User: What surface does this nanobody cover on its target, a DUF952 domain-containing protein from Actinomycetota?

Target: MIFHIADRDRWLRSCVEGSYTASTTGVELADEGFIHLSTPQQVPGVVERFYRGMTNLVLLHVDETRLTAPLVYEQLAGAPEPFPHLYGPLNIDAVVHIDDPFPPPTLSVRTG

Starting binder: QVQLVESGGGLVQAGGSLRLSCAASGRTSSIYVMGWFRQAPGKEREIVGAIEWSGGSTYYADSVRGRVTISRDYAQNTVYLQMNSLKPEDTAVYYCAAALRTYLGGTTDFVRKKYWGQGTQVTVSS

The two are predicted to dock like this:
Amino acid sequence: MIFHIADRDRWLRSCVEGSYTASTTGVELADEGFIHLSTPQQVPGVVERFYRGMTNLVLLHVDETRLTAPLVYEQLAGAPEPFPHLYGPLNIDAVVHIDDPFPPPTLSVRTG
Amino acid sequence: QVQLVESGGGLVQAGGSLRLSCAASGRTSSIYVMGWFRQAPGKEREIVGAIEWSGGSTYYADSVRGRVTISRDYAQNTVYLQMNSLKPEDTAVYYCAAALRTYLGGTTDFVRKKYWGQGTQVTVSS
């Protein structure tokens, strides 16, 4: 199971359009050449480095055996370790679960 | 399998308003997102907006933001597109679309086939 952090609006749009082509916040597949994905262990670091303080996000749970585009684990310059990179659109039916909202809200226990 | 039927298109003067409807039938419990698209002559089909069915969250394309509202009647399986301050460049065939999914064993299974209505013509005269 690998993961993608998505803007909720972009995810909803992509569901009805039939294809998801955002790589990271503000970066398109067409410009980056691939979509950034993360292993479970990599997600917290990605959130801290690239998504701190952002809202309106969802976490897509991606079954890599359902992907139709090539998935390559590679370490590019400046990365601390190899990351899964998807060289093409993310097919919607590869998503098998959605955490919405993401990160989950922290709720205060009622005092009283 | 879901059937989608649009209605409410027509001729309207610039600055006017129009409300489109799309009624869904069939396996409507599987609807995840419904959306509105449009296609002007000689142009590619483009999204107008979308609504997440159960929670009601909406998305609007920049070209129409502030002039349209998408809403739904959950009980009647109908989505609406209210269009205000219409411009001649809004002239197009408007299409309703649905993305379907099911939950099985804690996972989501999206249906690969996209469901489209037949379209309804909107013409905005100057």

Expert: It covers a target helix around W11, L12 and V16, the adjoining G18, and a patch spanning I92 to I98, plus R66. Numbering is sequential along each chain, not an antibody scheme. All structures and binding outcomes here are predicted, not measured.

User: After R112→F, does the binder bind more or less avidly?

Expert: Far less avidly, by prediction. Binder R112 in CDR3 forms a salt bridge with target D93, which phenylalanine cannot make. The mutant has no reliable pose, so the starting binder remains the working design.

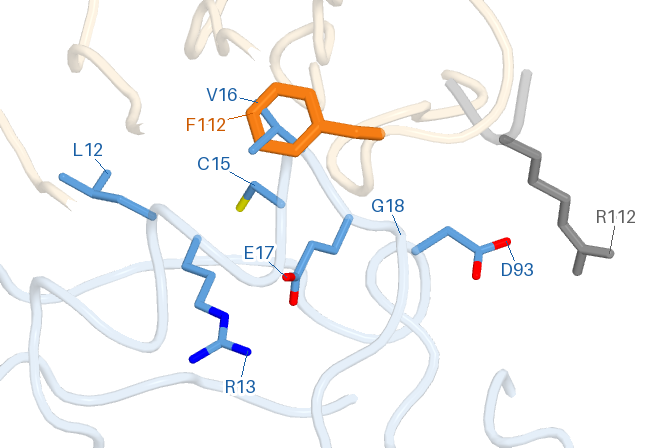
R112→F overlaid on the earlier pose near target D93, with the old side chain gray, the new orange and target residues blue. In every panel, a dashed line is a polar contact in that particular model; only those that persist from model to model count as bonds in the text.

User: How does E52→Y + Y59→I + R112→F alter the interaction?

Expert: The predicted interaction is greatly diminished. In CDR2, E52 originally touches target L12, and Y59 target D9 and R13. No dependable complex emerges, but R112→F does that alone, so the CDR2 mutations cannot be judged.

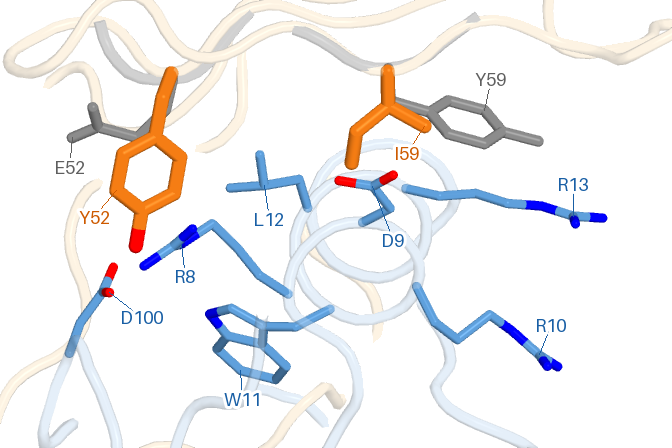
E52→Y and Y59→I overlaid on the earlier pose near target D9, L12 and R13.

User: Would E52→Y + T102→D + K114→R raise or lower binding?

Expert: Raise it, the prediction says, making this the working design. Where glutamate only touches target L12, tyrosine lies against R8, W11 and L12 and hydrogen-bonds to the helix backbone. In CDR3, R114 covers target V16 through G18 much as lysine does, and position 102 makes no lasting contact either way. The pose shifts, bringing binder A50 onto the helix and breaking binder D109's salt bridge with target R66. The ring plausibly helps, though no mutation is isolated.

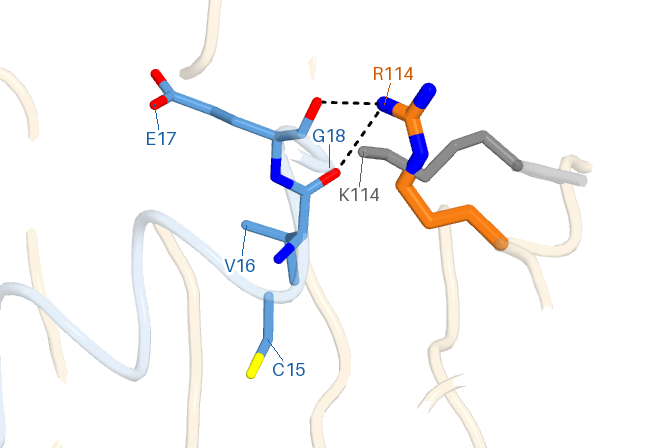
K114→R beside target V16, E17 and G18.

User: What does Y52→D + R114→G do to binding?

Expert: It severely impairs predicted binding. Aspartate trades the ring's helix contacts for a like charge near target D100, glycine lets go of target V16 through G18, and the binder shifts.

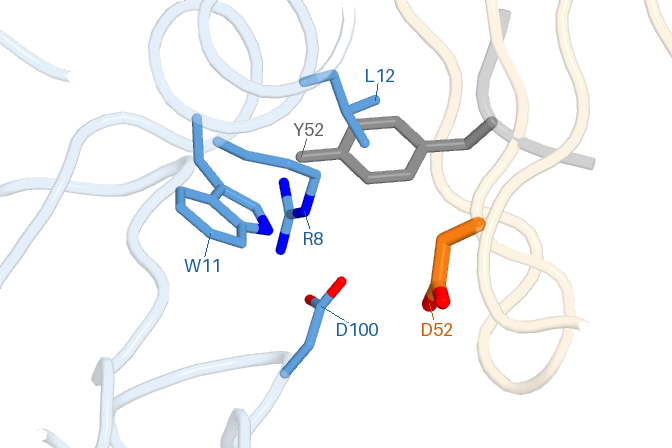
Y52→D near target R8, W11, L12 and D100.

User: With Y52→H + Y59→G, is binding more or less avid?

Expert: Much less avid, as modelled. Histidine only grazes target L12 and D100, without tyrosine's backbone hydrogen bonds, and glycine gives up target R13. Both smaller residues seem to leave the helix poorly covered.

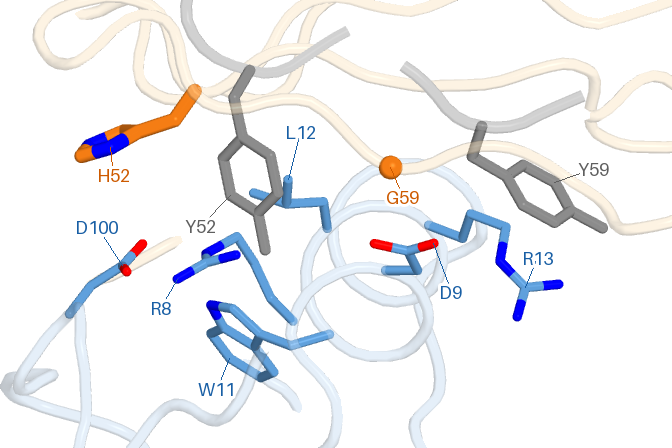
Y52→H and Y59→G near target L12, R13 and D100.

User: How does V33→R + Y52→K change the interaction?

Expert: It is sharply diminished in the prediction, with no credible pose. V33 in CDR1 normally rests on target L12 and V16, and Y52 on W11 and L12. Long, charged side chains probably suit these greasy spots badly.

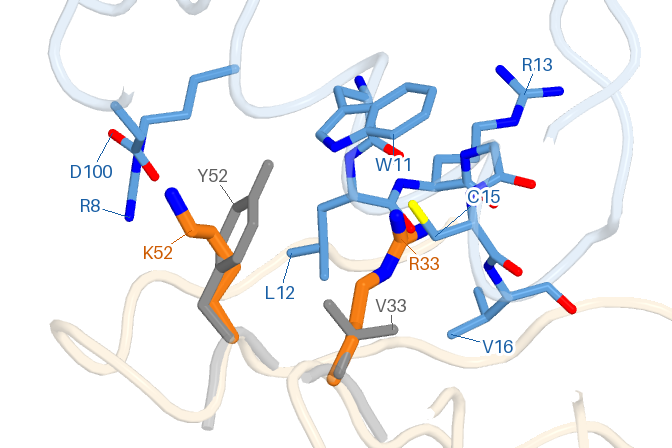
V33→R and Y52→K overlaid on the earlier pose near target W11, L12 and V16.

User: Should G35→Y + Y52→K + T108→H raise or lower binding?

Expert: The expectation is far lower, with the placement unresolved. G35 in CDR1 skims target V16, perhaps leaving no room for a ring. Y52's helix contacts and CDR3 T108's contact with target V96 are also at stake, so blame cannot be apportioned.

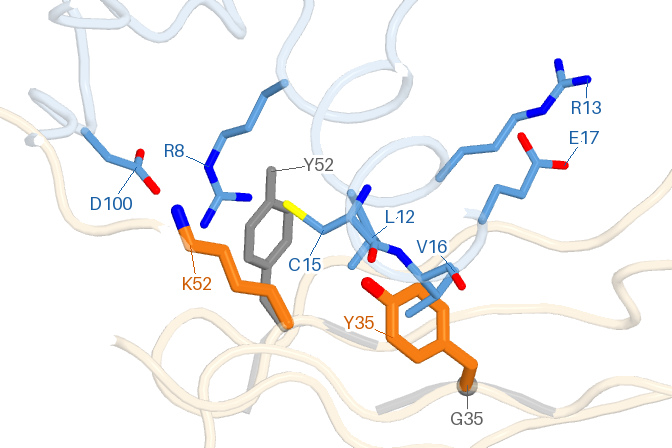
G35→Y and Y52→K overlaid on the earlier pose near target R8, L12 and V16.

User: What is the effect of Y52→E + D109→G + R114→K?

Expert: It impairs predicted binding. Lysine keeps arginine's contacts, but glutamate retains only target L12, and binder V33 and A50 lose helix contacts. At 109, a backbone hydrogen bond with target V96 gives way to a light touch.

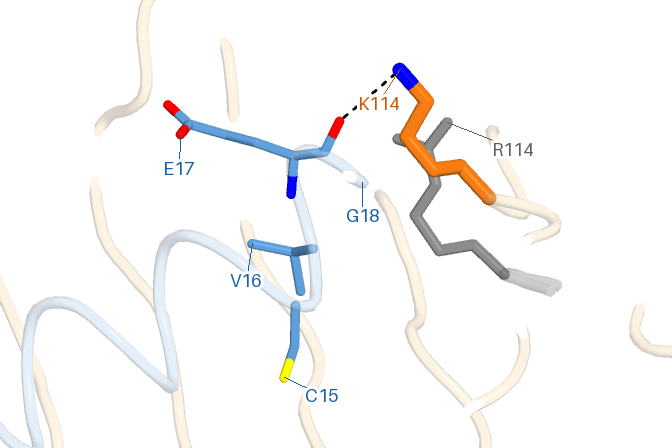
R114→K beside target V16, E17 and G18.

User: After Y59→L + F110→Q + R114→L, is the binder more or less avid?

Expert: Predicted avidity falls steeply, and no trustworthy pose remains. The replaced residues contact target R13, R66 and V16 through G18, respectively. Losing both a CDR3 ring and arginine's hydrogen-bonding tip may be too much.

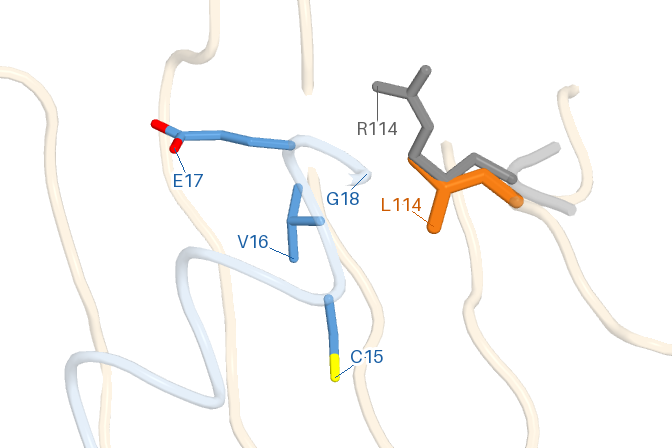
R114→L beside target V16, E17 and G18.

User: How does D109→L alter the interaction?

Expert: The computed interaction is enhanced, and this mutant becomes the working design. Aspartate's backbone hydrogen bond with target V96 disappears, and leucine merely brushes R66, V95 and V96, so the contacts do not explain the gain.

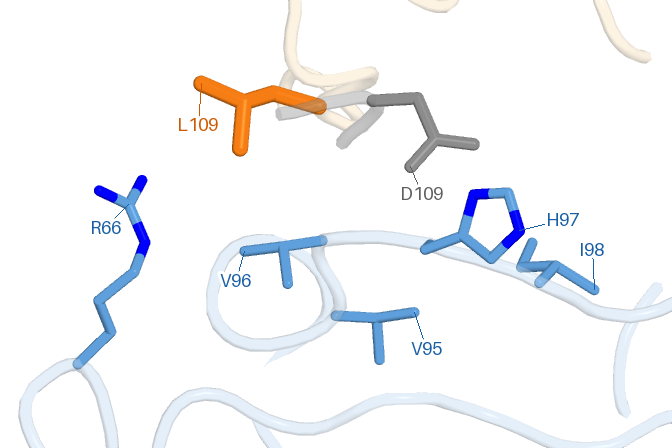
D109→L near target R66, V95 and V96.

User: Would Y52→R + R101→I + R114→G raise or lower binding?

Expert: Lower it greatly, according to the prediction. Arginine at 52 gains a salt bridge with target D100 but keeps only L12 of the ring's contacts. Glycine abandons target V16 through G18, while CDR3 position 101 has no persistent contact before or after.

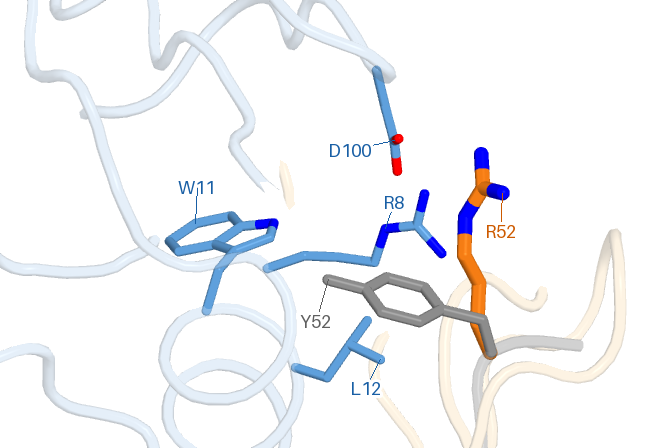
Y52→R near target R8, W11, L12 and D100.

User: What does V33→F + M34→L + G35→R do?

Expert: It badly impairs modelled binding. All three CDR1 positions lose target V16, which 34 and 35 only skim to begin with. F33 and R35 reach target C15 instead, and binder Y32 loses its hydrogen bond to target W11. Added bulk may be what displaces the binder.

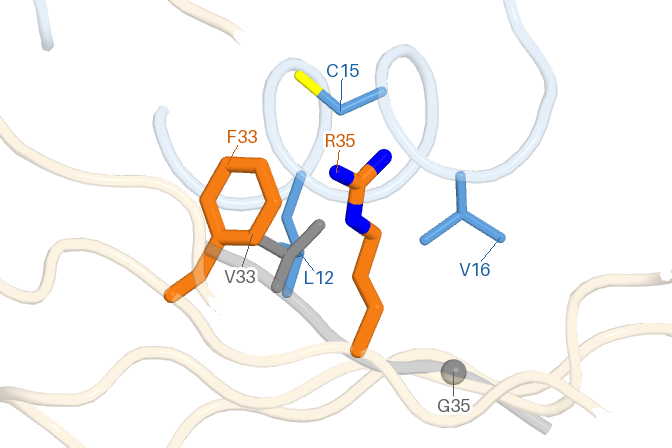
V33→F and G35→R near target L12, C15 and V16.

User: Is binding more or less avid after M34→F + Y59→E?

Expert: Less avid, by prediction. Position 34 still just grazes target V16. Glutamate keeps tyrosine's contact with target R13 but sits near the acidic D9, so repulsion is a plausible cost.

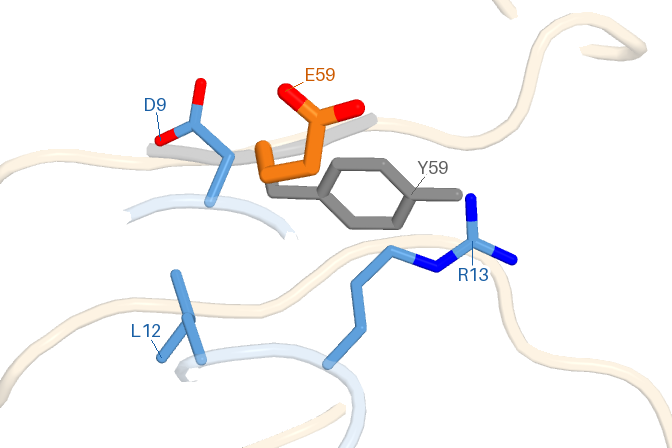
Y59→E near target D9, L12 and R13.

User: How does V33→I change the interaction?

Expert: The predicted interaction is greatly diminished. Isoleucine keeps target L12 but swaps V16 for C15, and binder framework residues F37 and I47 lose target E17 and R13, respectively. One extra carbon apparently upsets a close fit.

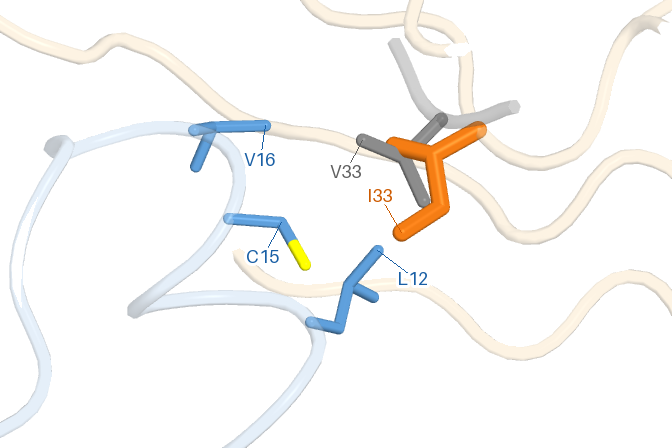
V33→I near target L12, C15 and V16.

User: Would V33→I + Y59→G + R114→K raise or lower binding?

Expert: A large drop is expected. The binder shifts, with position 33 losing target V16, 59 losing R13, and 114 losing steady contact altogether. V33→I is damaging alone, so lysine need not be the cause.

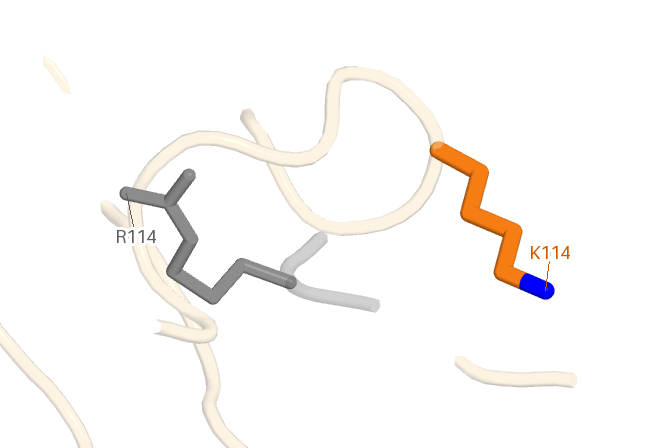
R114→K with the old binder overlaid on the new pose and no target residue close enough to draw.

User: What does R114→G do to binding?

Expert: It heavily impairs predicted binding. Arginine lies along target V16 through G18 and hydrogen-bonds to the backbone there. Glycine does neither, and CDR1 contacts break as the pose moves, suggesting that the long side chain anchors the binder.

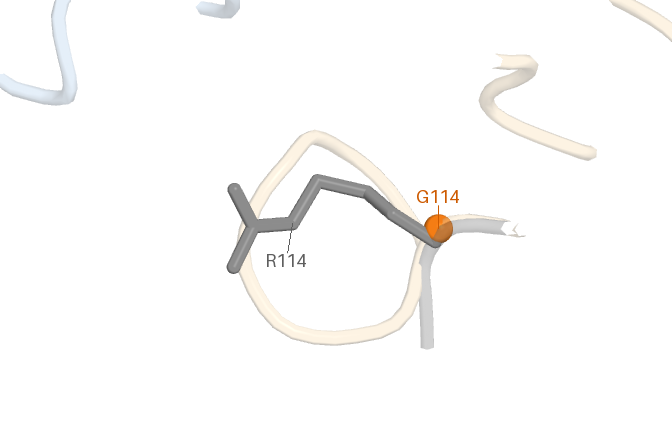
R114→G with the old binder overlaid on the new pose and no target residue close enough to draw.

User: After Y32→E, does it bind more or less avidly?

Expert: Far less avidly, as computed, with no convincing pose. Y32 in CDR1 hydrogen-bonds to target W11 and rests against C15 and I98, linking the helix and strand. A shorter, charged side chain probably cannot fill that role.

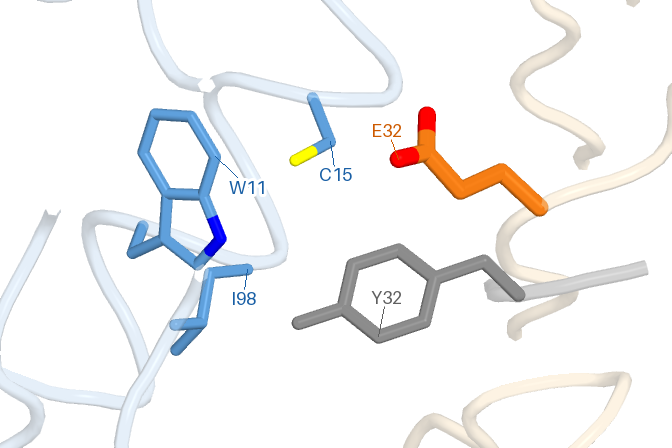
Y32→E overlaid on the earlier pose near target W11, C15 and I98.

User: How does Y52→R + F110→I alter the interaction?

Expert: It is diminished in the prediction. R52 again exchanges helix contacts for a salt bridge with target D100. Phenylalanine at 110 nestles against target W11, V95 and I98, whereas isoleucine meets D93 and V96, leaving that hydrophobic cluster.

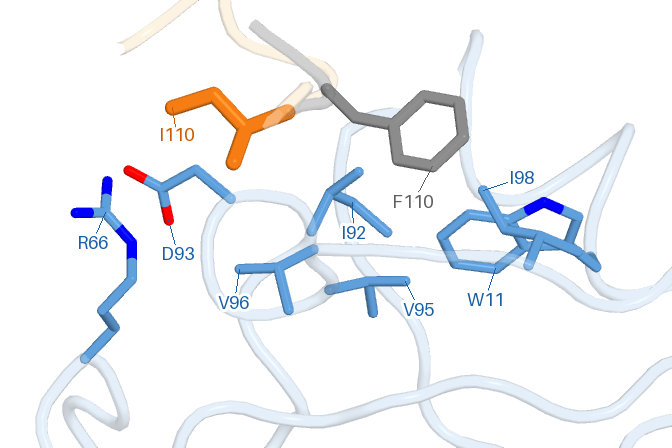
F110→I near target W11, D93, V95, V96 and I98.

User: Would Y59→I + A99→V raise or lower binding?

Expert: Raise it, the prediction says, and both mutations join the working design. Isoleucine extends tyrosine's contact with target R13 to D9 and L12. In CDR3, valine settles on target V16, where alanine only brushes C15. Binder Y32 loses target C15, but fuller nonpolar cover of the helix may outweigh that. Neither mutation is tested alone.

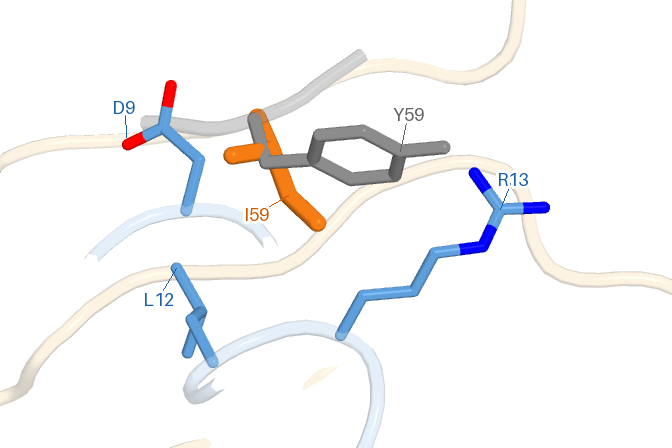
Y59→I beside target D9, L12 and R13.

User: Which design is best overall?

Expert: That one, carrying E52→Y + Y59→I + A99→V + T102→D + D109→L + K114→R. Its modelled interface is confident, and its predicted binding is far better than the start's.

Final binder: QVQLVESGGGLVQAGGSLRLSCAASGRTSSIYVMGWFRQAPGKEREIVGAIYWSGGSTIYADSVRGRVTISRDYAQNTVYLQMNSLKPEDTAVYYCAAVLRDYLGGTTLFVRKRYWGQGTQVTVSS

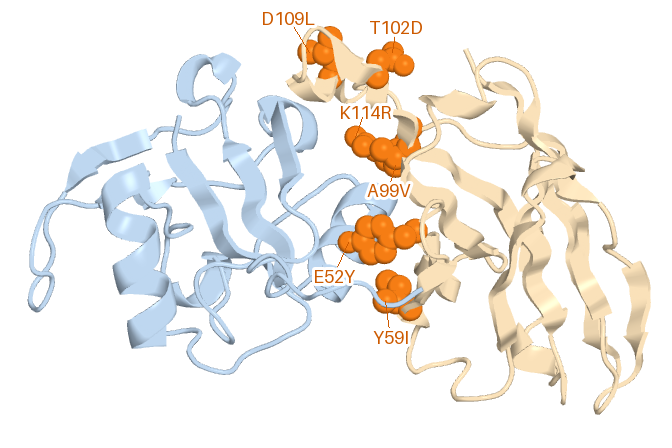
The final complex, with the target pale blue, the binder pale orange and side chains differing from the start as orange spheres.

User: What does this target want from a binder?

Expert: The predictions favor close nonpolar cover of target L12 and V16, from binder V33, A50, I59 and V99, with tyrosine at 52 along the helix. They favor binder Y32 and F110 linking target W11 to I98, and a long basic residue at 114 beside target V16 through G18. At 109 they prefer leucine to aspartate, for unclear reasons. R112 looks worth keeping, though its salt bridge is not among the final contacts.

They disfavor extra bulk at 33, glutamate at 32 and glycine at 114. On evidence from combined mutations, they also disfavor large residues at 35, charge at 52, and glycine or an acid at 59.